# Substitutions in a minibinder against a GNAT family acetyltransferase

The target is an acetyltransferase of the GNAT family, possibly one domain of a larger protein. The binding site spans several strands and neighbouring loops, which meet helices 2 and 3 of a 92-residue minibinder.

Target sequence: MDLKDMHIQQIENLMKYEFKYLVQESKEEGFKFLQKLINEYENELNTFNKSGECLYGIFQGEKLIGIGGLNADPYTENNKIGRLRRFYITKDYRRIGLGNLLLKRLLYHAEKYFKVVVLHTDTKQGDAFYIANGFVKGELCKGSSHYKVLY

Starting binder sequence: MRERVDRLIDSLEAAAEEGRRRGWTPDEAVDDFWRYMDKLLYLLSEDEDYDDLLRRAHELAQEAGRLRAYEDPLEVRDALDDIVRRLREAAA

Computed backbone of the complex, before any changes:
């Protein structure tokens, strides 16, 4: 695995990048959220453009190999709560620390806008990953399974 | 705001006592306690005057989450009582 030319970058326009292979790979693993990401982005239902919202990608050269995003939590009026969404690393690049790096970059962004980040995961692997990164398992907000206080 | 924080801490103490009285398993005791901790953290997130308490309460919530792995209900009960005590000290 050549880690040279790897970088994490904010995605300003998702449609600029080739990511259909990530969508297809995720569907083969039984995940629907990347297809939902592209549908909502193309239809302008969620382009991650509200205060504090963002998409970040992990790239090797120009190839997008992972993605993750933050929305203002749509289920609460508390504008200090963000929701981590659309977090995915392509299969061949897992378990070498890239998920941790992407998550840390997203949380660094979130600290400027949110006090708490919430998310939902129902896999054992996701649970372990987020707990290892300082999240707590609990339903702080509707439709969430884990949360982390920033600051 | 202060009264609401105090009521939630009172609820946390009552939840720890209820688990002891009923002889709940570690999972049952922690689950019930957790419902009030989540509500407390949400409440504290709404007010910048409570940011220090919010961060401290989150650390205590992480400790409480680790109690699910315990086998001895007495150890869980004692740890939850200690967490409530430390939470009140941080809120004072």
């Amino acid at each position: 695995m050549d880690l040279k030319d790897m970088h994490i970058q904010q995605i300003e326009n998702l449609m600029k990048y080739e990511f259909k292979y990530l969508v297809q790979e995720s569907k083969e693993e039984g995940f629907k959220f990347l297809q939902k990401l592209i549908n909502e982005y193309e239809n302008e239902l969620n382009t991650f453009n509200k205060s504090g919202e963002c998409l970040y990608g992990i790239f090797q050269g120009e190839k997008l190999i992972g993605i993750g995003g933050l929305n203002a939590d749509p289920y609460t009026e508390n504008n200090k709560i963000g929701r981590l969404r659309r977090f995915y690393i392509t299969k061949d690049y897992r378990r070498i620390g890239l998920g941790n790096l992407l998550l840390k970059r997203l949380l660094y962004h979130a600290e400027k806008y949110f006090k708490v980040v919430v998310l939902h995961t129902d896999t054992k692997q996701g649970d372990a990953f987020y707990i290892a990164n300082g999240f707590v398992k609990g339903e702080l907000c509707k439709g969430s399974s884990h949360y982390k206080v920033l600051y | 705001m202060r009264e609401r924080v105090d009521r939630l801490i009172d609820s946390l103490e009552a939840a720890a006592e209820e688990g002891r009285r009923r002889g709940w398993t570690p999972d049952e005791a922690v689950d019930d306690f957790w419902r009030y901790m989540d509500k407390l953290l949400y409440l504290l997130s709404e007010d910048e005057d409570y940011d220090d308490l919010l961060r401290r309460a989150h650390e205590l919530a992480q400790e409480a989450g680790r109690l699910r792995a315990y086998e001895d209900p007495l150890e869980v009960r004692d740890a939850l009582d200690d967490i409530v005590r430390r939470l009140r000290e941080a809120a004072a």

Every structure and binding outcome here is computed rather than measured. Each trial modifies the parent, meaning the best design so far, and is compared with it.

## 1. Aspartate 38 to alanine

Binder Asp38, on helix 2, lies against target Gly138, Glu139 and Tyr147, hydrogen bonding to Tyr147 and the Glu139 backbone. The alanine variant is predicted to bind more strongly and becomes the parent.

Ala38 loses those bonds and touches target Gly138, Leu140 and Tyr147, while binder Gln62 leaves target Val136. Burying a charge here probably costs more than the hydrogen bonds repay.

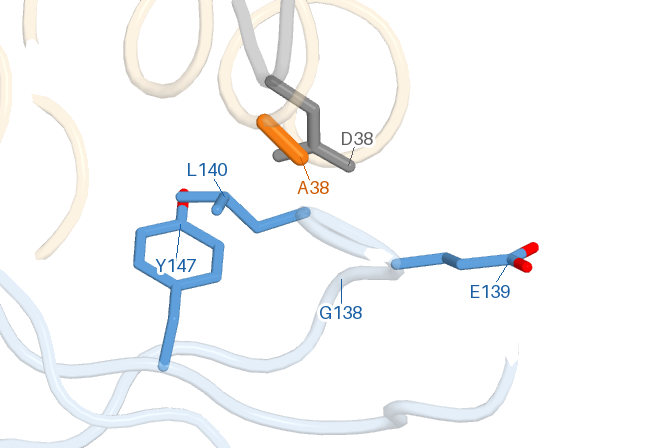
Aspartate 38 to alanine, with the old side chain gray, the new one orange, and target Gly138, Glu139, Leu140 and Tyr147 blue. Each close-up shows one of several predicted models, with close polar atoms joined by dashes; a bond that most other predictions lack is treated as absent in the text.

## 2. Alanine 61 to glycine

Binder Ala61, on helix 3, rests on target Val136. Relative to the parent, the glycine variant is expected to bind better, and it is carried forward. Gly61 only grazes Val136, so the contacts do not explain the gain.

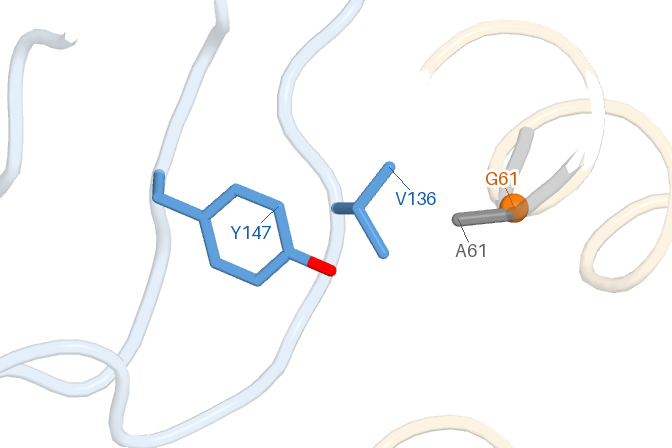
Alanine 61 to glycine, with target Val136 and Tyr147.

## 3. Tyrosine 42 to asparagine

Binder Tyr42, on helix 2, hydrogen bonds to target Thr76 and sits against Ile81, Leu140 and Cys141. The prediction is that asparagine greatly weakens binding, so the parent stays.

Asn42 touches target Leu140 and bonds to its backbone but loses the other partners. Binder His58 also loses a hydrogen bond to the target Gly134 backbone. A short amide probably cannot cover this largely nonpolar patch.

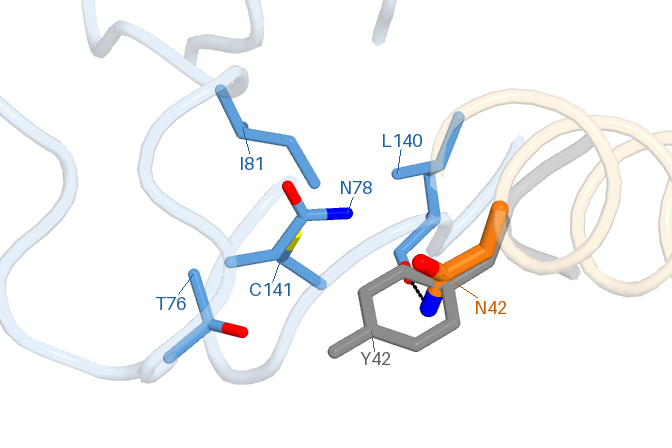
Tyrosine 42 to asparagine, with target Thr76, Ile81, Leu140 and Cys141.

## 4. Tyrosine 42 to phenylalanine

This substitution removes only the hydroxyl through which binder Tyr42 bonds to target Thr76. Following it, the binder is expected to hold the target about as tightly as the parent, which stays.

Phe42 still covers target Ile81, Leu140 and Cys141. Together with trial 3, this suggests that the ring matters more than the hydrogen bond.

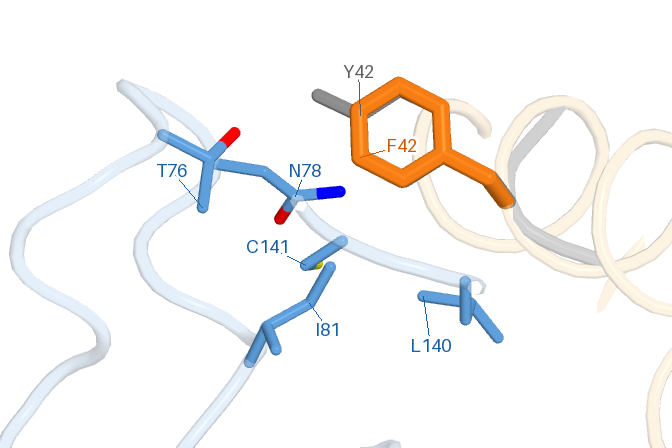
Tyrosine 42 to phenylalanine, with target Thr76, Ile81, Leu140 and Cys141.

## 5. Glutamate 59 to tyrosine

Binder Glu59, on helix 3, hydrogen bonds to target Tyr151. The computed affinity with tyrosine roughly equals the parent's, and glutamate is retained. Tyr59 finds no lasting partner on the target, so the original bond probably contributes little.

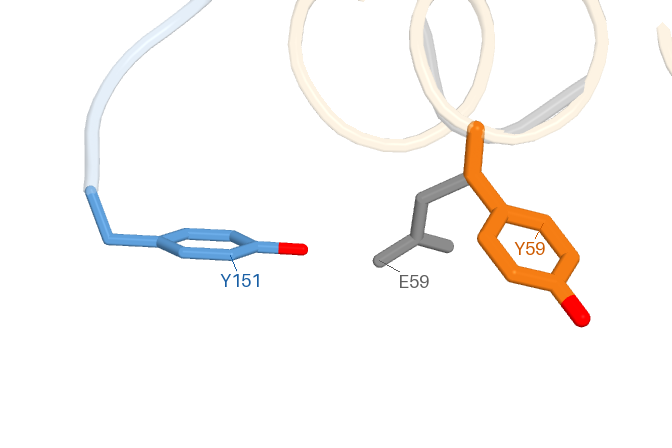
Glutamate 59 to tyrosine, with target Tyr151.

## 6. Serine 45 to tryptophan and glutamine 62 to glutamate

Binder Ser45, on helix 2, hydrogen bonds to target Asn78 and, through its own backbone, to Lys115. Binder Gln62, on helix 3, bonds to the target Gly134 backbone. The variant is predicted to bind far less strongly, and the parent stays.

The complex cannot be modelled reliably, leaving the new contacts unknown. Tryptophan may be too bulky, and charged glutamate cannot donate a hydrogen bond to a backbone carbonyl. Either substitution could be responsible.

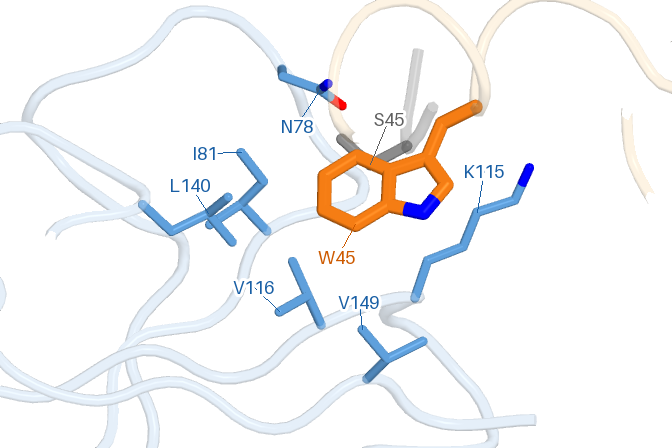
Serine 45 to tryptophan, with target Asn78, Ile81, Lys115 and Val116.

## 7. Tryptophan 34 to glutamine

Binder Trp34, on helix 2, leans on target Val136 and Lys137. Relative to the parent, the glutamine variant is predicted to bind better, and it takes over.

Gln34 merely brushes target Val136, Lys137 and Tyr147. Binder Tyr42 gains contact with target Asn78, while binder Ala38 leaves target Gly138 and Tyr147. Removing the bulky indole may let helix 2 settle more favorably.

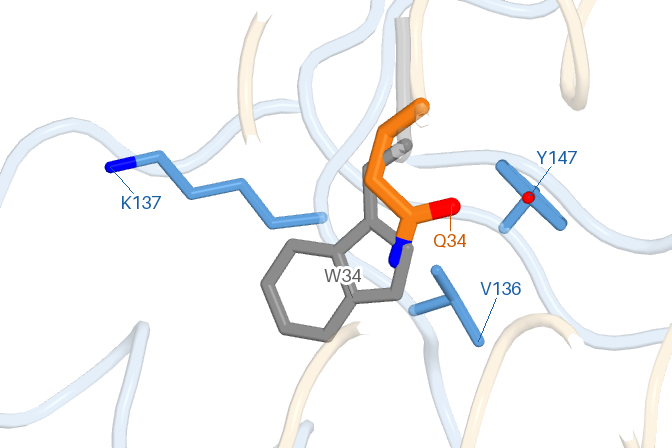
Tryptophan 34 to glutamine, with target Val136, Lys137 and Tyr147.

## 8. Histidine 58 to phenylalanine

Binder His58, on helix 3, nestles against target Val136, Tyr147, Lys148 and Val149 and hydrogen bonds to the Gly134 and Val149 backbones. The prediction is that phenylalanine leaves binding essentially unchanged, so histidine remains.

Phe58 keeps the packing without the bonds, and binder Tyr42 loses contact with target Asn78. Filling this space with a flat ring appears sufficient.

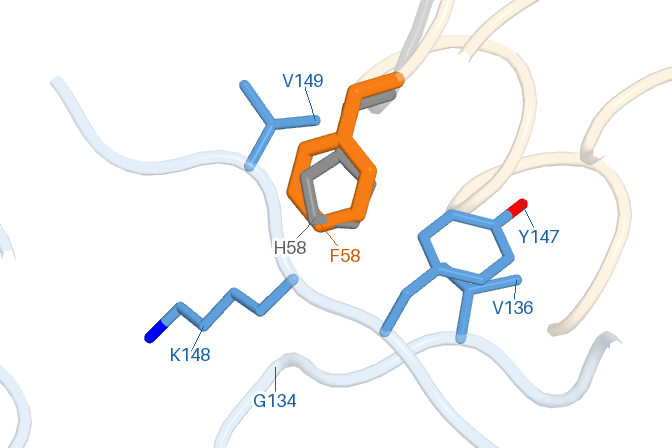
Histidine 58 to phenylalanine, with target Gly134, Val136, Tyr147, Lys148 and Val149.

## 9. Aspartate 51 to histidine and glutamine 62 to methionine

Binder Asp51, on helix 3, forms a salt bridge with target Lys115. Binder Gln62 bonds to the target Gly134 backbone and touches Val136. Following both substitutions, the binder is expected to bind far less tightly, and neither is kept.

His51 and Met62 touch the same partners without the bridge or bond. Binder Ser45 and Leu54 lose their contacts with target Lys115, and binder His58 leaves target Val136. New salt bridges from binder Glu48 to target Lys80 and Lys115 apparently fail to compensate. The lost polar interactions are plausible causes, but neither substitution is tested alone.

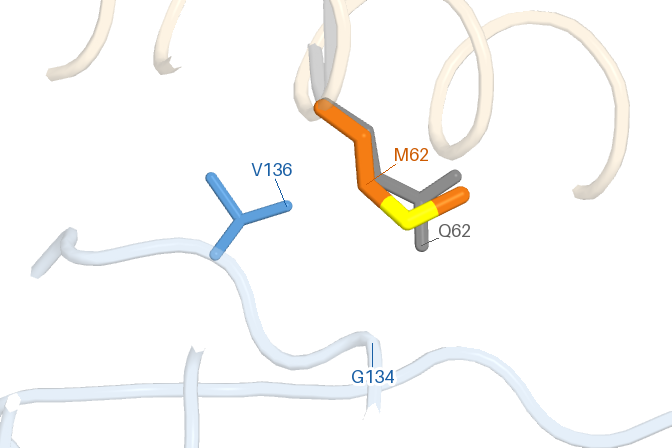
Glutamine 62 to methionine, with target Gly134 and Val136.

## 10. Leucine 41 to valine and glutamate 48 to aspartate

Binder Leu41, on helix 2, contacts target Tyr147, while binder Glu48, in the following loop, just reaches target Lys115. The pair's predicted affinity exceeds the parent's, and both are carried forward.

Val41 touches target Leu140 as well as Tyr147, and Asp48 forms a salt bridge with target Lys115. The shorter side chains may allow a closer fit, though their effects are not separated.

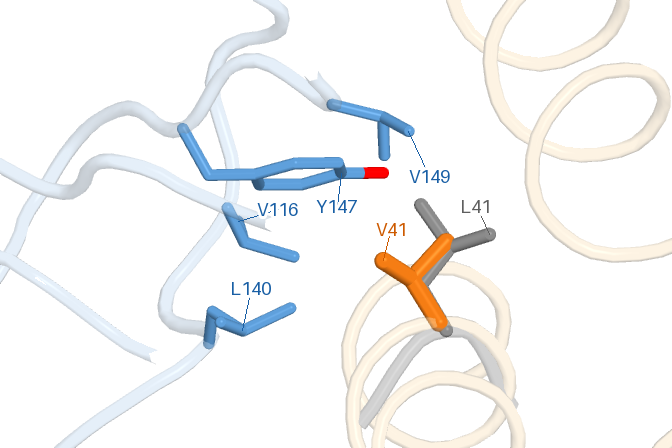
Leucine 41 to valine, with target Val116, Leu140, Tyr147 and Val149.

## 11. Leucine 54 to methionine

Binder Leu54, on helix 3, lies against target Lys115 and Val149. The methionine variant is modelled as binding about as strongly as the parent, which stays.

Met54 keeps these partners, and binder Ala38 regains target Tyr147. Either nonpolar chain seems to suit this surface.

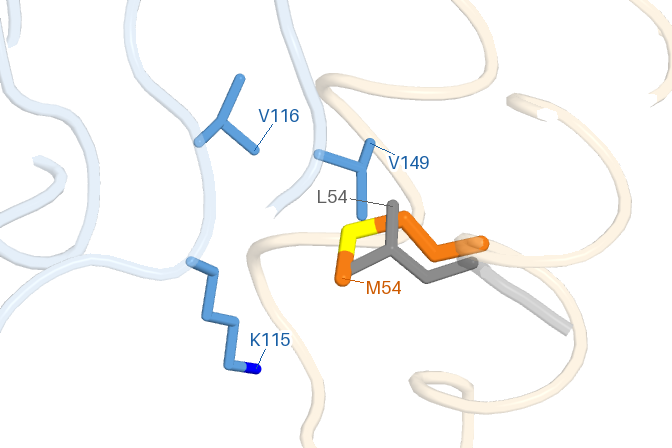
Leucine 54 to methionine, with target Lys115, Val116 and Val149.

## 12. Glutamate 46 to lysine

Binder Glu46, on helix 2, makes only glancing contact with target Asn78. Relative to the parent, the lysine variant is expected to bind about the same, and it is not adopted. Lys46 is equally peripheral, which probably explains why reversing the charge matters little.

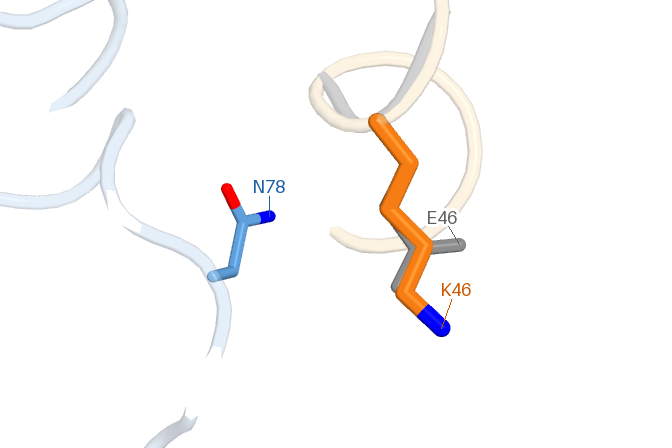
Glutamate 46 to lysine, with target Asn78.

## 13. Aspartate 48 to glutamine

Binder Asp48 pairs with the positive charge of target Lys115. The prediction is that glutamine leaves binding much as it is, so aspartate remains.

Gln48 only skims Lys115, suggesting that this salt bridge is dispensable. That hints at a role for binder Val41 in trial 10, although removing Glu48 could also have helped.

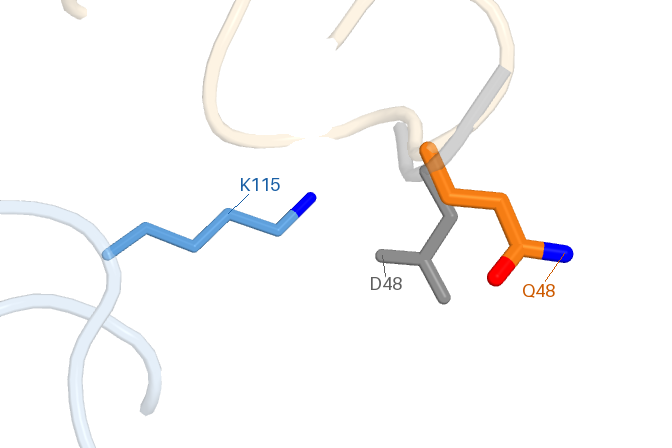
Aspartate 48 to glutamine, with target Lys115.

## 14. Glutamine 34 to methionine and alanine 38 to tryptophan

Binder Gln34 lightly touches target Val136 and Lys137, and binder Ala38 rests on target Leu140. Following both substitutions, the binder is predicted to bind about as tightly as the parent, which stays.

Met34 remains marginal. Trp38 spreads over target Gly138, Glu139, Leu140 and Tyr147 and bonds to the Glu139 backbone. Unless the substitutions offset each other, position 38 accepts a large neutral residue without benefiting from the added contact.

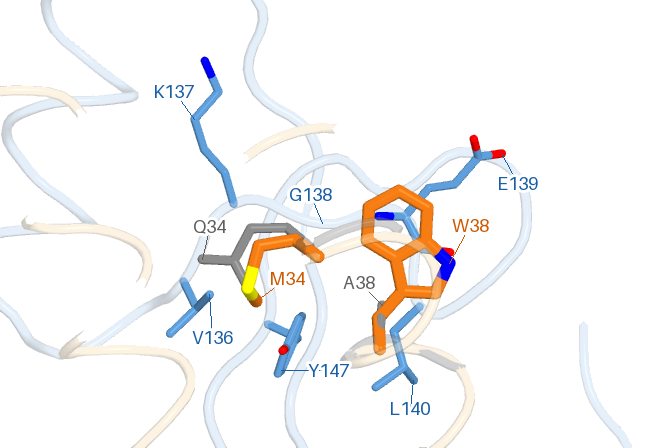
Glutamine 34 to methionine and alanine 38 to tryptophan, with target Val136 through Leu140 and Tyr147.

## 15. Aspartate 27 to lysine and tyrosine 42 to phenylalanine

Binder Asp27, on helix 2, has no persistent target contact. Binder Tyr42 touches target Thr76, Asn78, Ile81, Leu140 and Cys141, hydrogen bonding to Thr76. The pair's computed affinity roughly equals the parent's, and neither is kept.

Lys27 stays off the interface, while Phe42 keeps the packing without the bond, again suggesting that the ring suffices. Binder Arg68 approaches the like-charged target Lys137 without an evident net penalty.

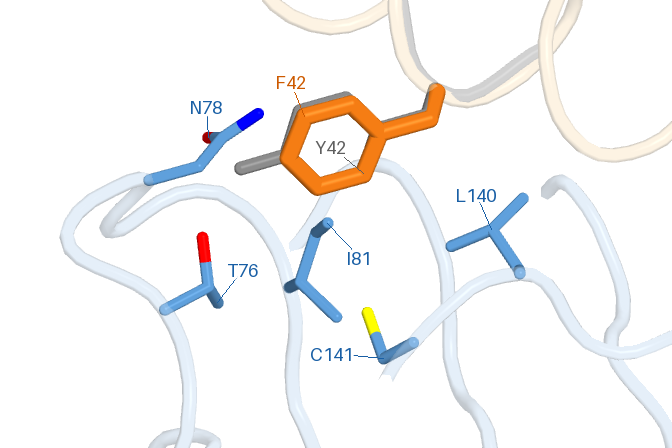
Tyrosine 42 to phenylalanine, with target Thr76, Asn78, Ile81, Leu140 and Cys141.

## The best design

The design from trial 10 ranks best overall and is predicted to bind far better than the start. It carries tryptophan 34 to glutamine, aspartate 38 to alanine, leucine 41 to valine, glutamate 48 to aspartate and alanine 61 to glycine.

Final binder sequence: MRERVDRLIDSLEAAAEEGRRRGWTPDEAVDDFQRYMAKLVYLLSEDDDYDDLLRRAHELGQEAGRLRAYEDPLEVRDALDDIVRRLREAAA

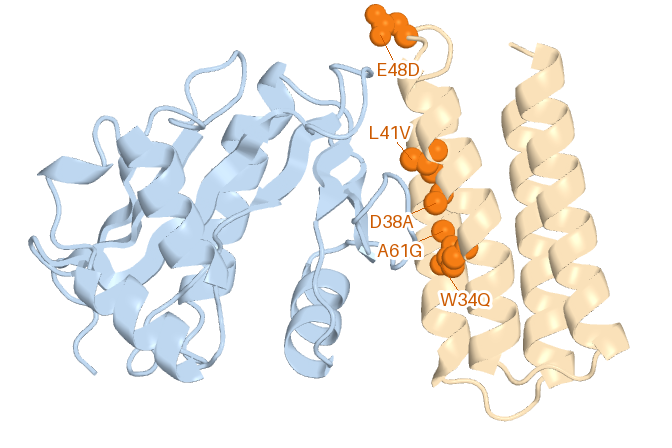
The final complex, with the target pale blue, the binder pale orange and side chains that differ from the start as orange spheres.

## What this target wants from a binder

The predictions favor an aromatic ring at binder position 42, against target Ile81, Leu140 and Cys141. Neutral residues suit the neighbouring surface around target Leu140 and Tyr147, with alanine sufficient at binder position 38 and valine at 41. On helix 3, histidine or phenylalanine at 58 covers target Val136 and Tyr147 through Val149, while leucine or methionine serves at 54. Glutamine is favored over tryptophan at binder position 34, and glycine over alanine at 61, despite making less contact.

The predictions also favor retaining binder Ser45, Asp51 and Gln62 for their polar interactions with target Asn78, Lys115 and Gly134, though this evidence comes only from paired substitutions. The changes tried at binder positions 27, 46 and 59 matter little, as does losing the salt bridge at 48. The choices to avoid are aspartate at 38, a short polar residue at 42, and the pairings of Trp45 with Glu62 and His51 with Met62.